User: The target is a DUF3828 domain-containing protein from Sulfurimonas.

Target sequence: MTKYFIFYIFFSLTIFASEVDNKPFRELVVSYNHGVLLAAKKKKFDHLQEYLTQEIYFKTWIWLESYQDNYLFMDALLLGIKFGEFNQDGITATLDTHEKWKYRYIDIFRKKVSSEPVKTDYDMRYFFIQLEDGTWKINHIKIIKEVNTPIEDK

Starting binder: NSDILMFPGGLRTVERIFDLLEDEGIDNPNPTEDDLDEIADMYEEEYGVSLSALERRVLKAMIRLVLKNQ

In silico complex, binder last:
């Protein structure tokens, strides 16, 4: 009985260590969201290429550039992020999040606020792919659910 | 269900534009303003949304960027 008990403890410890191994994916999500804010605020897109495959980088560039073509400043803040379910299958992985955002748009040309501030809760799923050199990048992002809450003060 | 001005929801809008253009077989790299308005009308019908003037301007800018860079 004693040697089987030690064997079970060893497997249990291995399982717990495997769950902690999603840290690189959590860091990619955090870095991506900071990179989006940096691109939106300062037109610095090059950081995003470190975190995104070329296809989703291009779509993200289209998204953020289109507002600047309309003289809209994205005044956004990530209020909080919680990590949920993680799955990995070979060279693909997914990570779920619960994200809280606050944002408004400012018309830079007219120097006027274009929208009232809104708080939004997002349930997101990030999809990752491992490249041939072993590097992981975000390949796709899906909005699972969103709930908008008007901001009443300030 | 417009997410054009939602942050970070605008990425879904770009993906919808790619799907719409593929489904309609649209590949004109130099769309006129009338071309962009027609595509925006298709977008509203396909995704069941009614866009504000600002949302429509942003959508048309996204469509132009997608078509220019295909």
């Amino acid at each position: 009985m004693t040697k089987y008990f030690i064997f079970y403890i060893f497997f249990s410890l291995t399982i717990f260590a495997s769950e902690v191994d999603n840290k690189p994916f959590r860091e990619l999500v955090v870095s991506y969201n900071h990179g989006v804010l940096l691109a939106a605020k300062k037109k610095k897109f090059d950081h995003l290429q470190e975190y995104l495959t070329q296809e989703i980088y291009f779509k993200t560039w289209i998204w953020l550039e289109s507002y600047q073509d309309n003289y809209l400043f994205m005044d956004a803040l990530l209020l909080g992020i919680k990590f949920g379910e993680f799955n990995q299958d070979g060279i693909t992985a997914t990570l779920d999040t619960h994200e809280k955002w606050k944002y408004r748009y400012i018309d830079i040309f007219r120097k006027k606020v274009s929208s009232e501030p809104v708080k939004t809760d997002y349930d997101m799923r990030y999809f990752f792919i491992q490249l041939e050199d072993g590097t992981w990048k975000i390949n796709h992002i899906k909005i699972i659910k969103e709930v908008n809450t008007p901001i009443e003060d300030k | 269900n417009s997410d054009i001005l939602m942050f970070p929801g605008g990425l879904r809008t770009v993906e919808r534009i790619f799907d719409l253009l593929e489904d309609e077989g649209i590949d004109n790299p130099n769309p006129t303003e009338d071309d962009l308005d027609e595509i925006a009308d298709m977008y509203e019908e396909e995704y069941g949304v009614s866009l504000s003037a600002l949302e429509r301007r942003v959508l048309k800018a996204m469509i132009r960027l997608v078509l220019k860079n295909q």

Reply: All structures and binding outcomes here are predicted, not measured.

User: The first mutant has methionine in place of the binder's Leu5, serine in place of Met6 and isoleucine in place of Val58. Loop residues Leu5 and Met6 touch target Tyr105 and Tyr122/Glu146 respectively; Val58, in helix 3, meets Tyr67 and Asn70. Is this predicted to be beneficial?

Reply: Yes, and it becomes the incumbent. Met5 retains Tyr105, Ser6 hydrogen-bonds to Glu146, and the larger Ile58 also reaches Leu72. Either new contact could help.

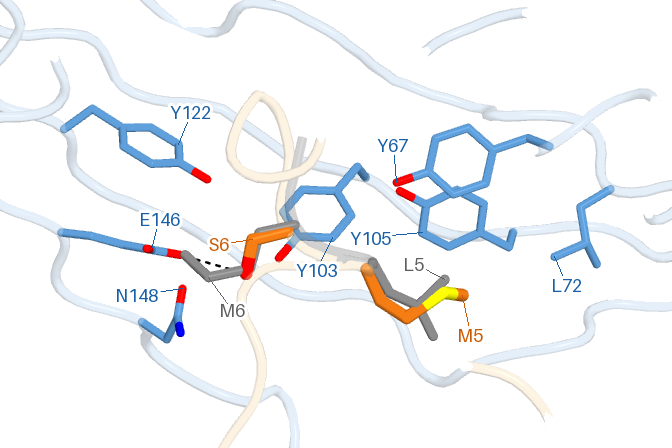
Met5 and Ser6 near target Tyr105 and Glu146, with old side chains gray, new ones orange and target residues blue. The close-ups each come from a single predicted structure, whose polar contacts are dashed; the text goes by what most predictions agree on, which may be fewer bonds.

User: Take asparagine in place of Ser6, aspartate in place of Phe7 and leucine in place of Met62. Ser6 bonds to Glu146, Phe7 in helix 1 nestles among target Trp63, Met74, Trp101 and Tyr103, and Met62 in helix 3 contacts Trp63 and Tyr67. Is this the better binder?

Reply: No, it is predicted far worse. No reliable binding mode emerges, possibly because burying a charge in that hydrophobic pocket is costly.

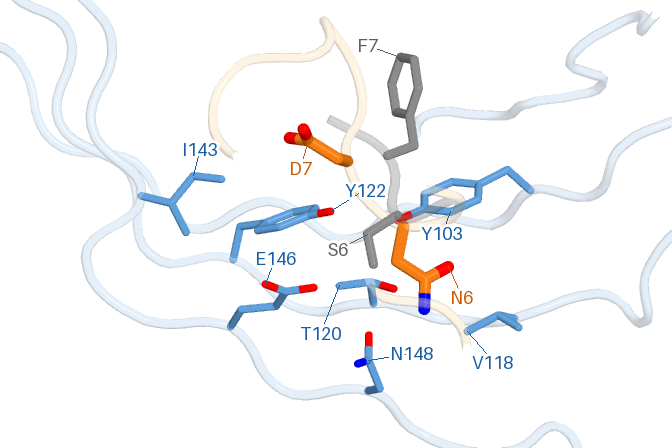
Asn6 and Asp7 with target Tyr103, Tyr122 and Glu146.

User: Would you keep lysine in place of Glu15, leucine in place of Phe18 and leucine in place of Ala61? In helix 1, Glu15 touches target Lys59 and hydrogen-bonds to His140, while Phe18 covers Phe58, Lys59 and Ile62. Ala61, in helix 3, meets Ser66.

Reply: Drop them; predicted binding suffers greatly. Lys15 loses the hydrogen bond, Leu18 retains only Lys59, and Leu61 adds target Asp69. Lost packing and repulsion from Lys59 may both contribute.

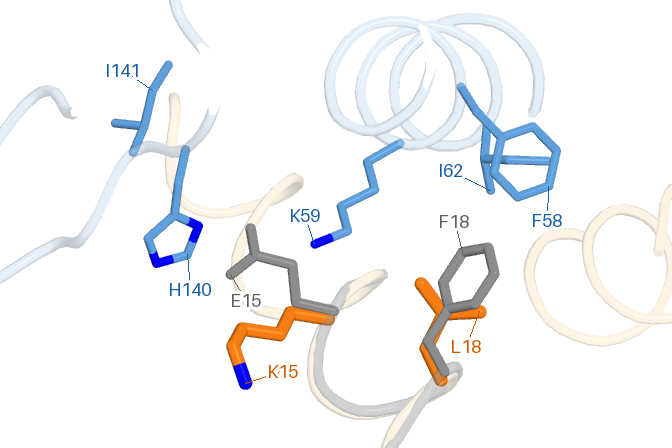
Lys15 and Leu18 near target Phe58, Lys59 and His140.

User: Does it help to put serine in place of Glu15, tyrosine in place of Phe18 and leucine in place of Met62, along that same target helix?

Reply: No, the predicted harm is large. Ser15 bonds to Lys59 instead of His140, Tyr18 loses target Phe58, and branched Leu62 misses Trp63 and Tyr67. Thinner packing is a plausible cause.

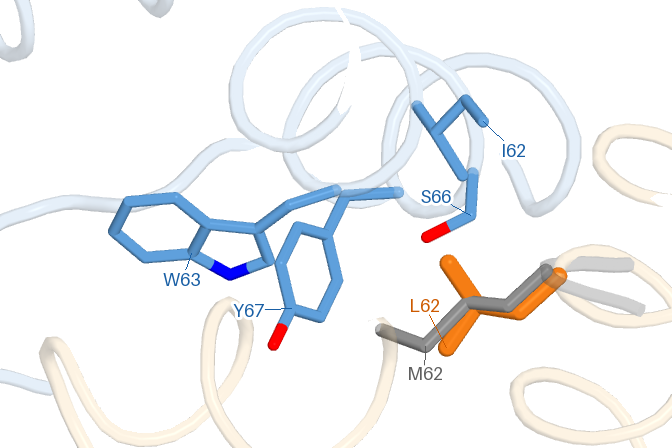
Leu62 beside target Ile62, Trp63, Ser66 and Tyr67.

User: Is binding better with tryptophan in place of Asp3 and glycine in place of Ser6? Both loop residues adjoin target Glu146, Asp3 as a like charge and Ser6 as a hydrogen-bond partner.

Reply: No, it is predicted comparable. Both newcomers only graze the target. Removing repulsion might offset losing the bond.

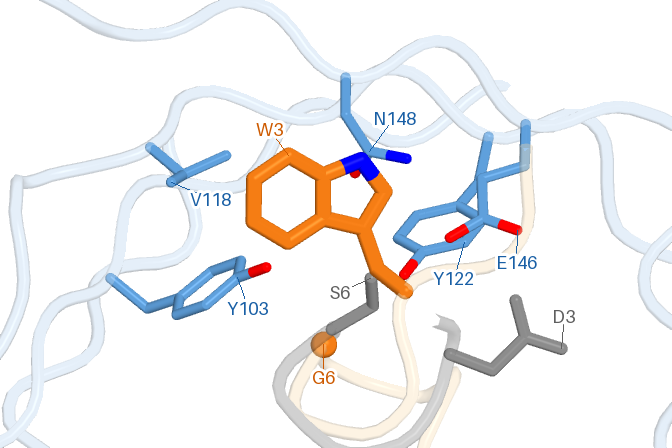
Trp3 and Gly6 near target Tyr103, Glu146 and Asn148.

User: Keep or drop leucine in place of the pocket's Phe7 and glutamine in place of Leu65, which lies in helix 3 against target Trp61, Ile62, Glu65 and Ser66?

Reply: Either way; predicted binding holds, so the incumbent stays. Leu7 loses Val36, Trp63 and Ala76 but retains Met74, Trp101 and Tyr103, apparently enough. Gln65 still meets Trp61 and Ile62.

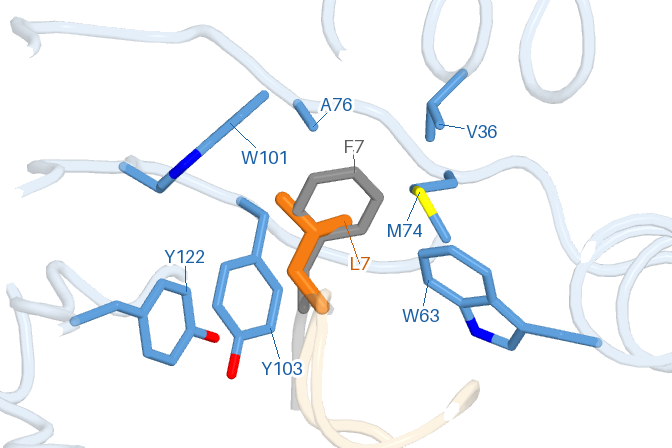
Leu7 among target Met74, Trp101 and Tyr103.

User: Is there a benefit from lysine in place of Glu15, which bonds to target His140, and phenylalanine in place of Ala61, beside Ser66?

Reply: No, the pair is predicted detrimental. Lys15 again loses that bond and the Lys59 contact. Phe61 reaches target Asp69, but its bulk may dislodge the binder's Leu65, which loses Glu65 and Ser66.

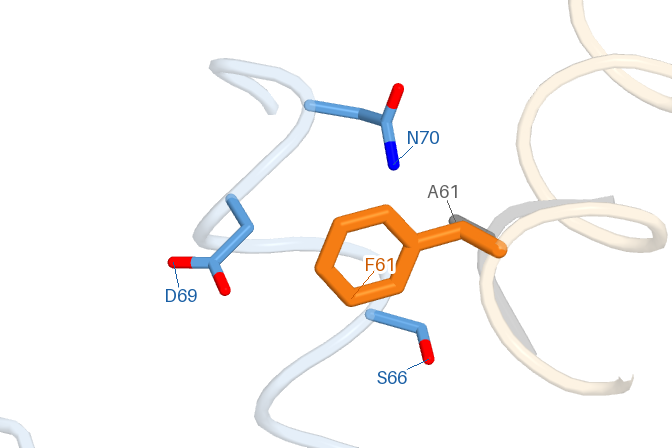
Phe61 near target Ser66, Asp69 and Asn70.

User: Do leucine in place of Phe7 and tyrosine in place of Pro8 make a better binder? Phe7 occupies the pocket; Pro8, also in helix 1, touches target Trp63 and Tyr122.

Reply: Yes, predicted far better, making this the incumbent. Tyr8 packs against Trp101, Tyr122, Met124 and Ile143 and hydrogen-bonds to Asn33, Glu99 and Tyr126. Leu7 adds a backbone bond to Trp63. Since an earlier Leu7 mutant is neutral, tyrosine probably drives the gain, filling space proline cannot reach.

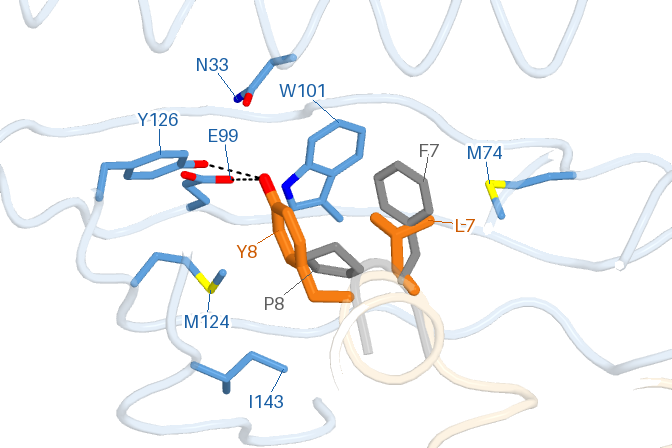
Leu7 and Tyr8 among target Asn33, Glu99, Trp101 and Tyr126.

User: Would you keep glutamine in place of Arg12 and asparagine in place of Leu65? Arg12, in helix 1, forms a salt bridge with target Glu146; Leu65 touches Trp61, Ile62 and Glu65.

Reply: Either way; predicted binding is similar. The bridge disappears, but the binder's Ser2 bonds to Glu146, and Asn65 to target Ser66 and Asp69, perhaps compensating.

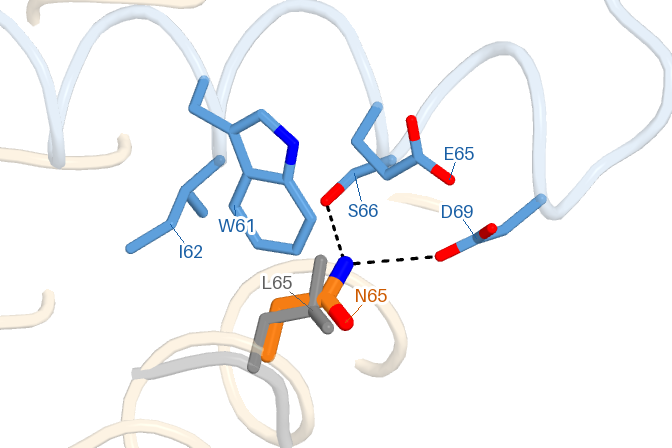
Asn65 near target Trp61, Ser66 and Asp69.

User: Consider serine in place of Gly9, phenylalanine in place of Arg57 and leucine in place of Ala61. Gly9 in helix 1 skims target Tyr122 and Ile143; in helix 3, Arg57 hydrogen-bonds to Asn70 and Ala61 grazes Ser66. Is this beneficial?

Reply: No, it is predicted strongly detrimental. Ser9 bonds to Glu146 and Leu61 packs against Ser66, but Phe57 cannot hydrogen-bond to Asn70, and Tyr8 loses its Glu99 bond. Those losses may outweigh the gains.

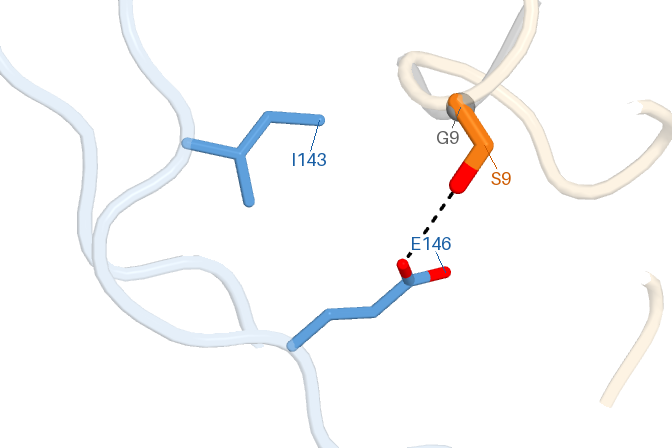
Ser9 beside target Ile143 and Glu146.

User: Is binding better with proline in place of Ser6, glycine in place of Leu7 and asparagine in place of Leu65? They currently contact target Tyr105/Glu146, the pocket and the Trp61 patch, respectively.

Reply: No, it is predicted worse. Pro6 trades hydrogen bonds for packing, and Gly7 leaves the pocket empty. These seem likelier causes than Asn65, already tolerated elsewhere.

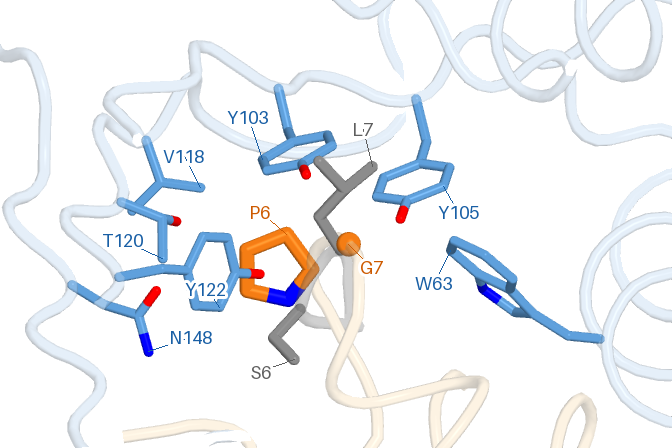
Pro6 and Gly7 near target Trp63, Tyr103 and Tyr105.

User: Keep or drop tyrosine in place of Val14 and isoleucine in place of Asn69? Val14 in helix 1 touches target Lys59, Ile62 and Trp63; Asn69 in helix 3 touches Phe58.

Reply: Drop them; predicted binding falls sharply. Ile69 gains target Trp61 and Ile62, but Tyr14 loses Trp63, as does Leu7's backbone. The ring may be too bulky there.

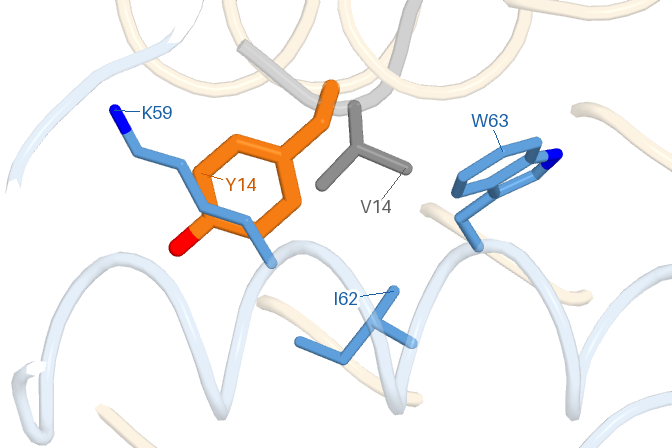
Tyr14 beside target Lys59, Ile62 and Trp63.

User: Does it help to restore proline in place of Tyr8, with its bonds to target Asn33, Glu99 and Tyr126, and valine in place of Ile58, which reaches Leu72?

Reply: No, the predicted loss is large. Pro8 forfeits those bonds and the Trp101 packing, and Val58 loses Leu72. The emptied tyrosine site probably matters most.

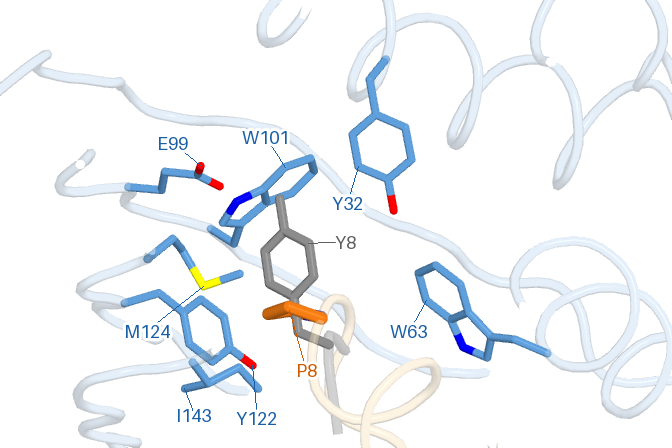
Pro8 near target Glu99, Trp101 and Met124.

User: Do valine in place of Ile58, against target Leu72, and glutamate in place of Ala61, near Ser66, bind better?

Reply: No, they are predicted comparable. Val58 again loses Leu72, and Glu61 touches target Ser66 and Asp69 despite the like charge. This further implicates position 8 in the preceding loss.

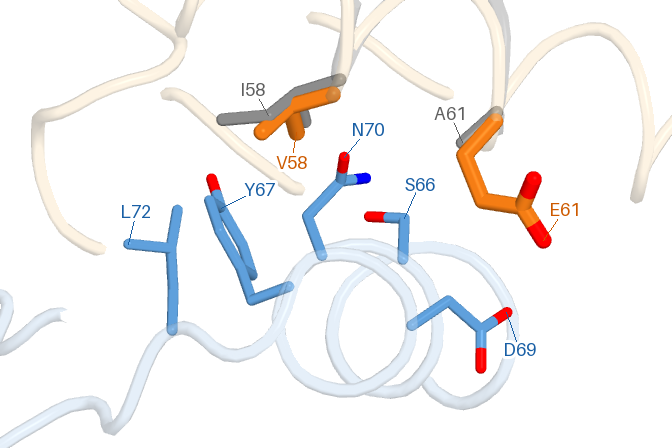
Val58 and Glu61 near target Ser66, Asp69 and Leu72.

User: Would you keep valine in place of the pocket's Leu7 and histidine in place of Met62, which spans target Ile62, Trp63, Ser66 and Tyr67?

Reply: Drop them; predicted binding suffers badly. Shorter Val7 misses Met74, and more polar His62 loses Ile62 and Trp63. Both sites seem to need hydrophobic reach.

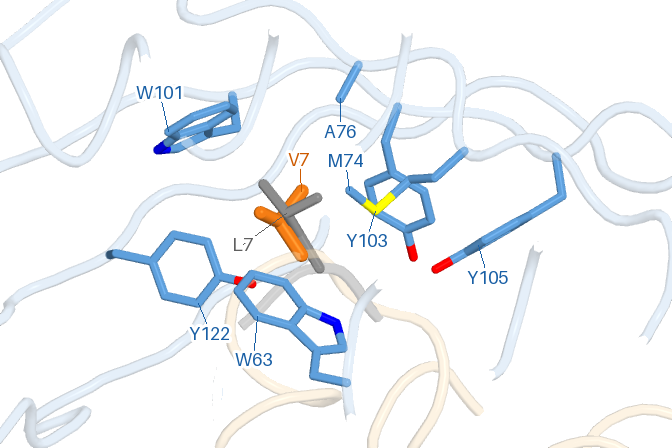
Val7 among target Trp63, Met74 and Trp101.

User: What about alanine in place of Ile4, isoleucine in place of Leu7 and glutamine in place of Arg57? Loop residue Ile4 bonds through its backbone to target Tyr67, Leu7 fills the pocket, and Arg57 bonds to Asn70. Is that beneficial?

Reply: No, it is predicted detrimental. All those interactions survive, and although the binder's Met62 loses Tyr67, the contacts offer no clear explanation.

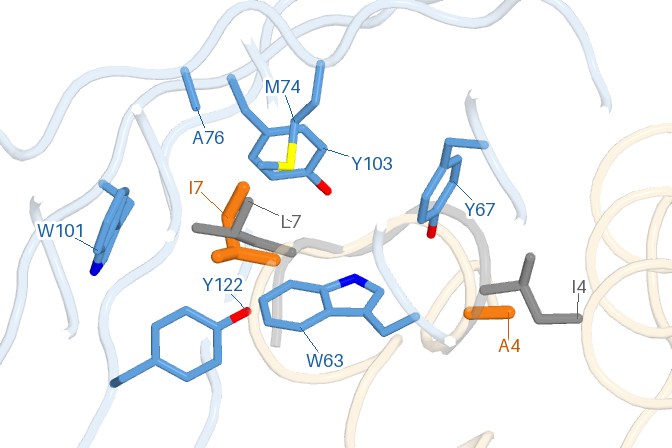
Ala4 and Ile7 near target Tyr67, Met74 and Trp101.

User: Is binding better with serine in place of Tyr8, aspartate in place of Glu15 and histidine in place of Leu65? Their current partners include target Glu99/Trp101, His140 and Trp61, respectively.

Reply: No, it is predicted worse. Asp15 swaps His140 for a salt bridge with Lys59, and His65 bonds to target Asp69. Ser8, however, loses tyrosine's side-chain bonds and much of its packing, the likely cost.

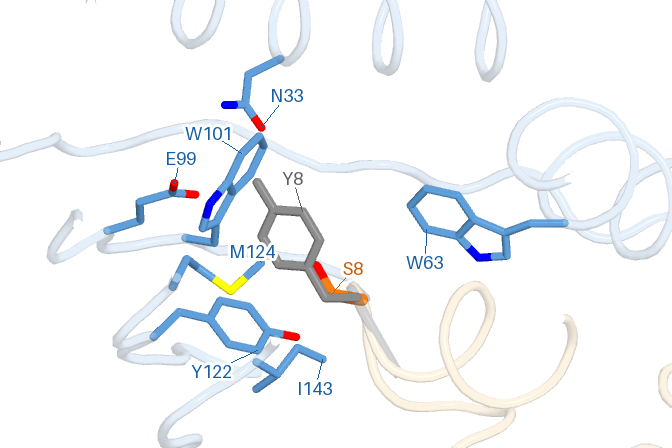
Ser8 near target Glu99, Trp101 and Tyr122.

User: Keep or drop tryptophan in place of Tyr8, serine in place of Ala61 and asparagine in place of Leu65? They currently lie by target Glu99/Trp101, Ser66 and Trp61, respectively.

Reply: Either way; predicted binding is about level. Trp8 loses Asn33 and Tyr126 but bonds to Glu99 and adds packing with Tyr32 and Trp63, suggesting another large aromatic can serve. Ser61 bonds to target Asn70, and Asn65 to Ser66 and Asp69.

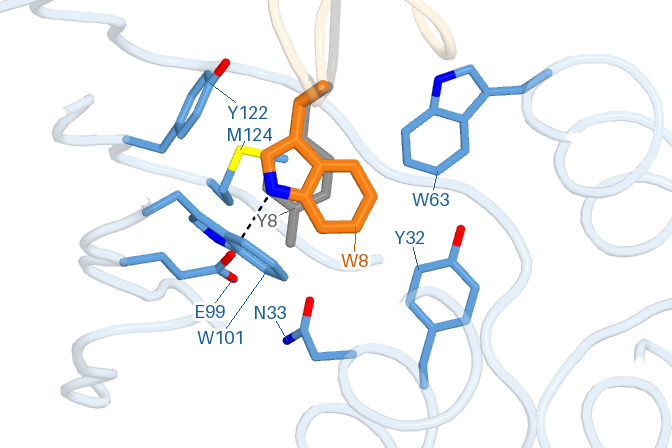
Trp8 among target Tyr32, Trp63, Glu99 and Trp101.

User: Which design is best overall, and what does this target want?

Reply: The incumbent carrying Met5, Ser6, Leu7, Tyr8 and Ile58 is predicted to bind far better than the start.

Final binder: NSDIMSLYGGLRTVERIFDLLEDEGIDNPNPTEDDLDEIADMYEEEYGVSLSALERRILKAMIRLVLKNQ

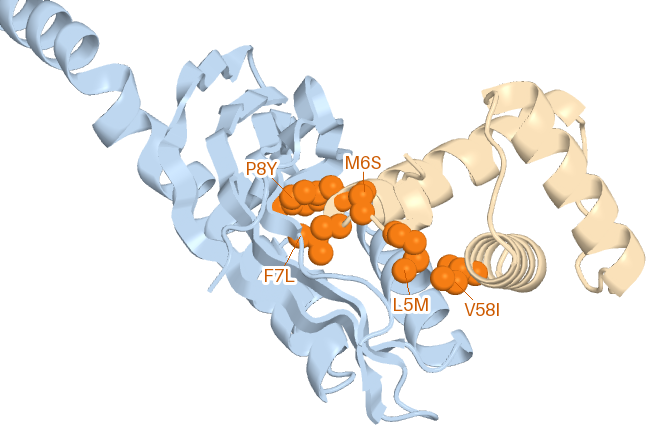
The final complex, with the target pale blue, the binder pale orange and changed side chains as orange spheres.

The predictions favor tyrosine or tryptophan at binder position 8, packing against target Trp101 and Met124 while hydrogen-bonding to Glu99. Position 7 suits leucine or phenylalanine, reaching Met74 and Tyr103. Along the target helix spanning Phe58 to Tyr67, they favor retaining the binder's compact Val14, acidic Glu15, aromatic Phe18 and flexible Met62. Binder position 65 tolerates glutamine or asparagine.

Because substitutions come in groups, the cautions are inferences: avoid small residues at position 8, charged or short ones at 7, lysine at 15, and bulky hydrophobic side chains at 14 or 61.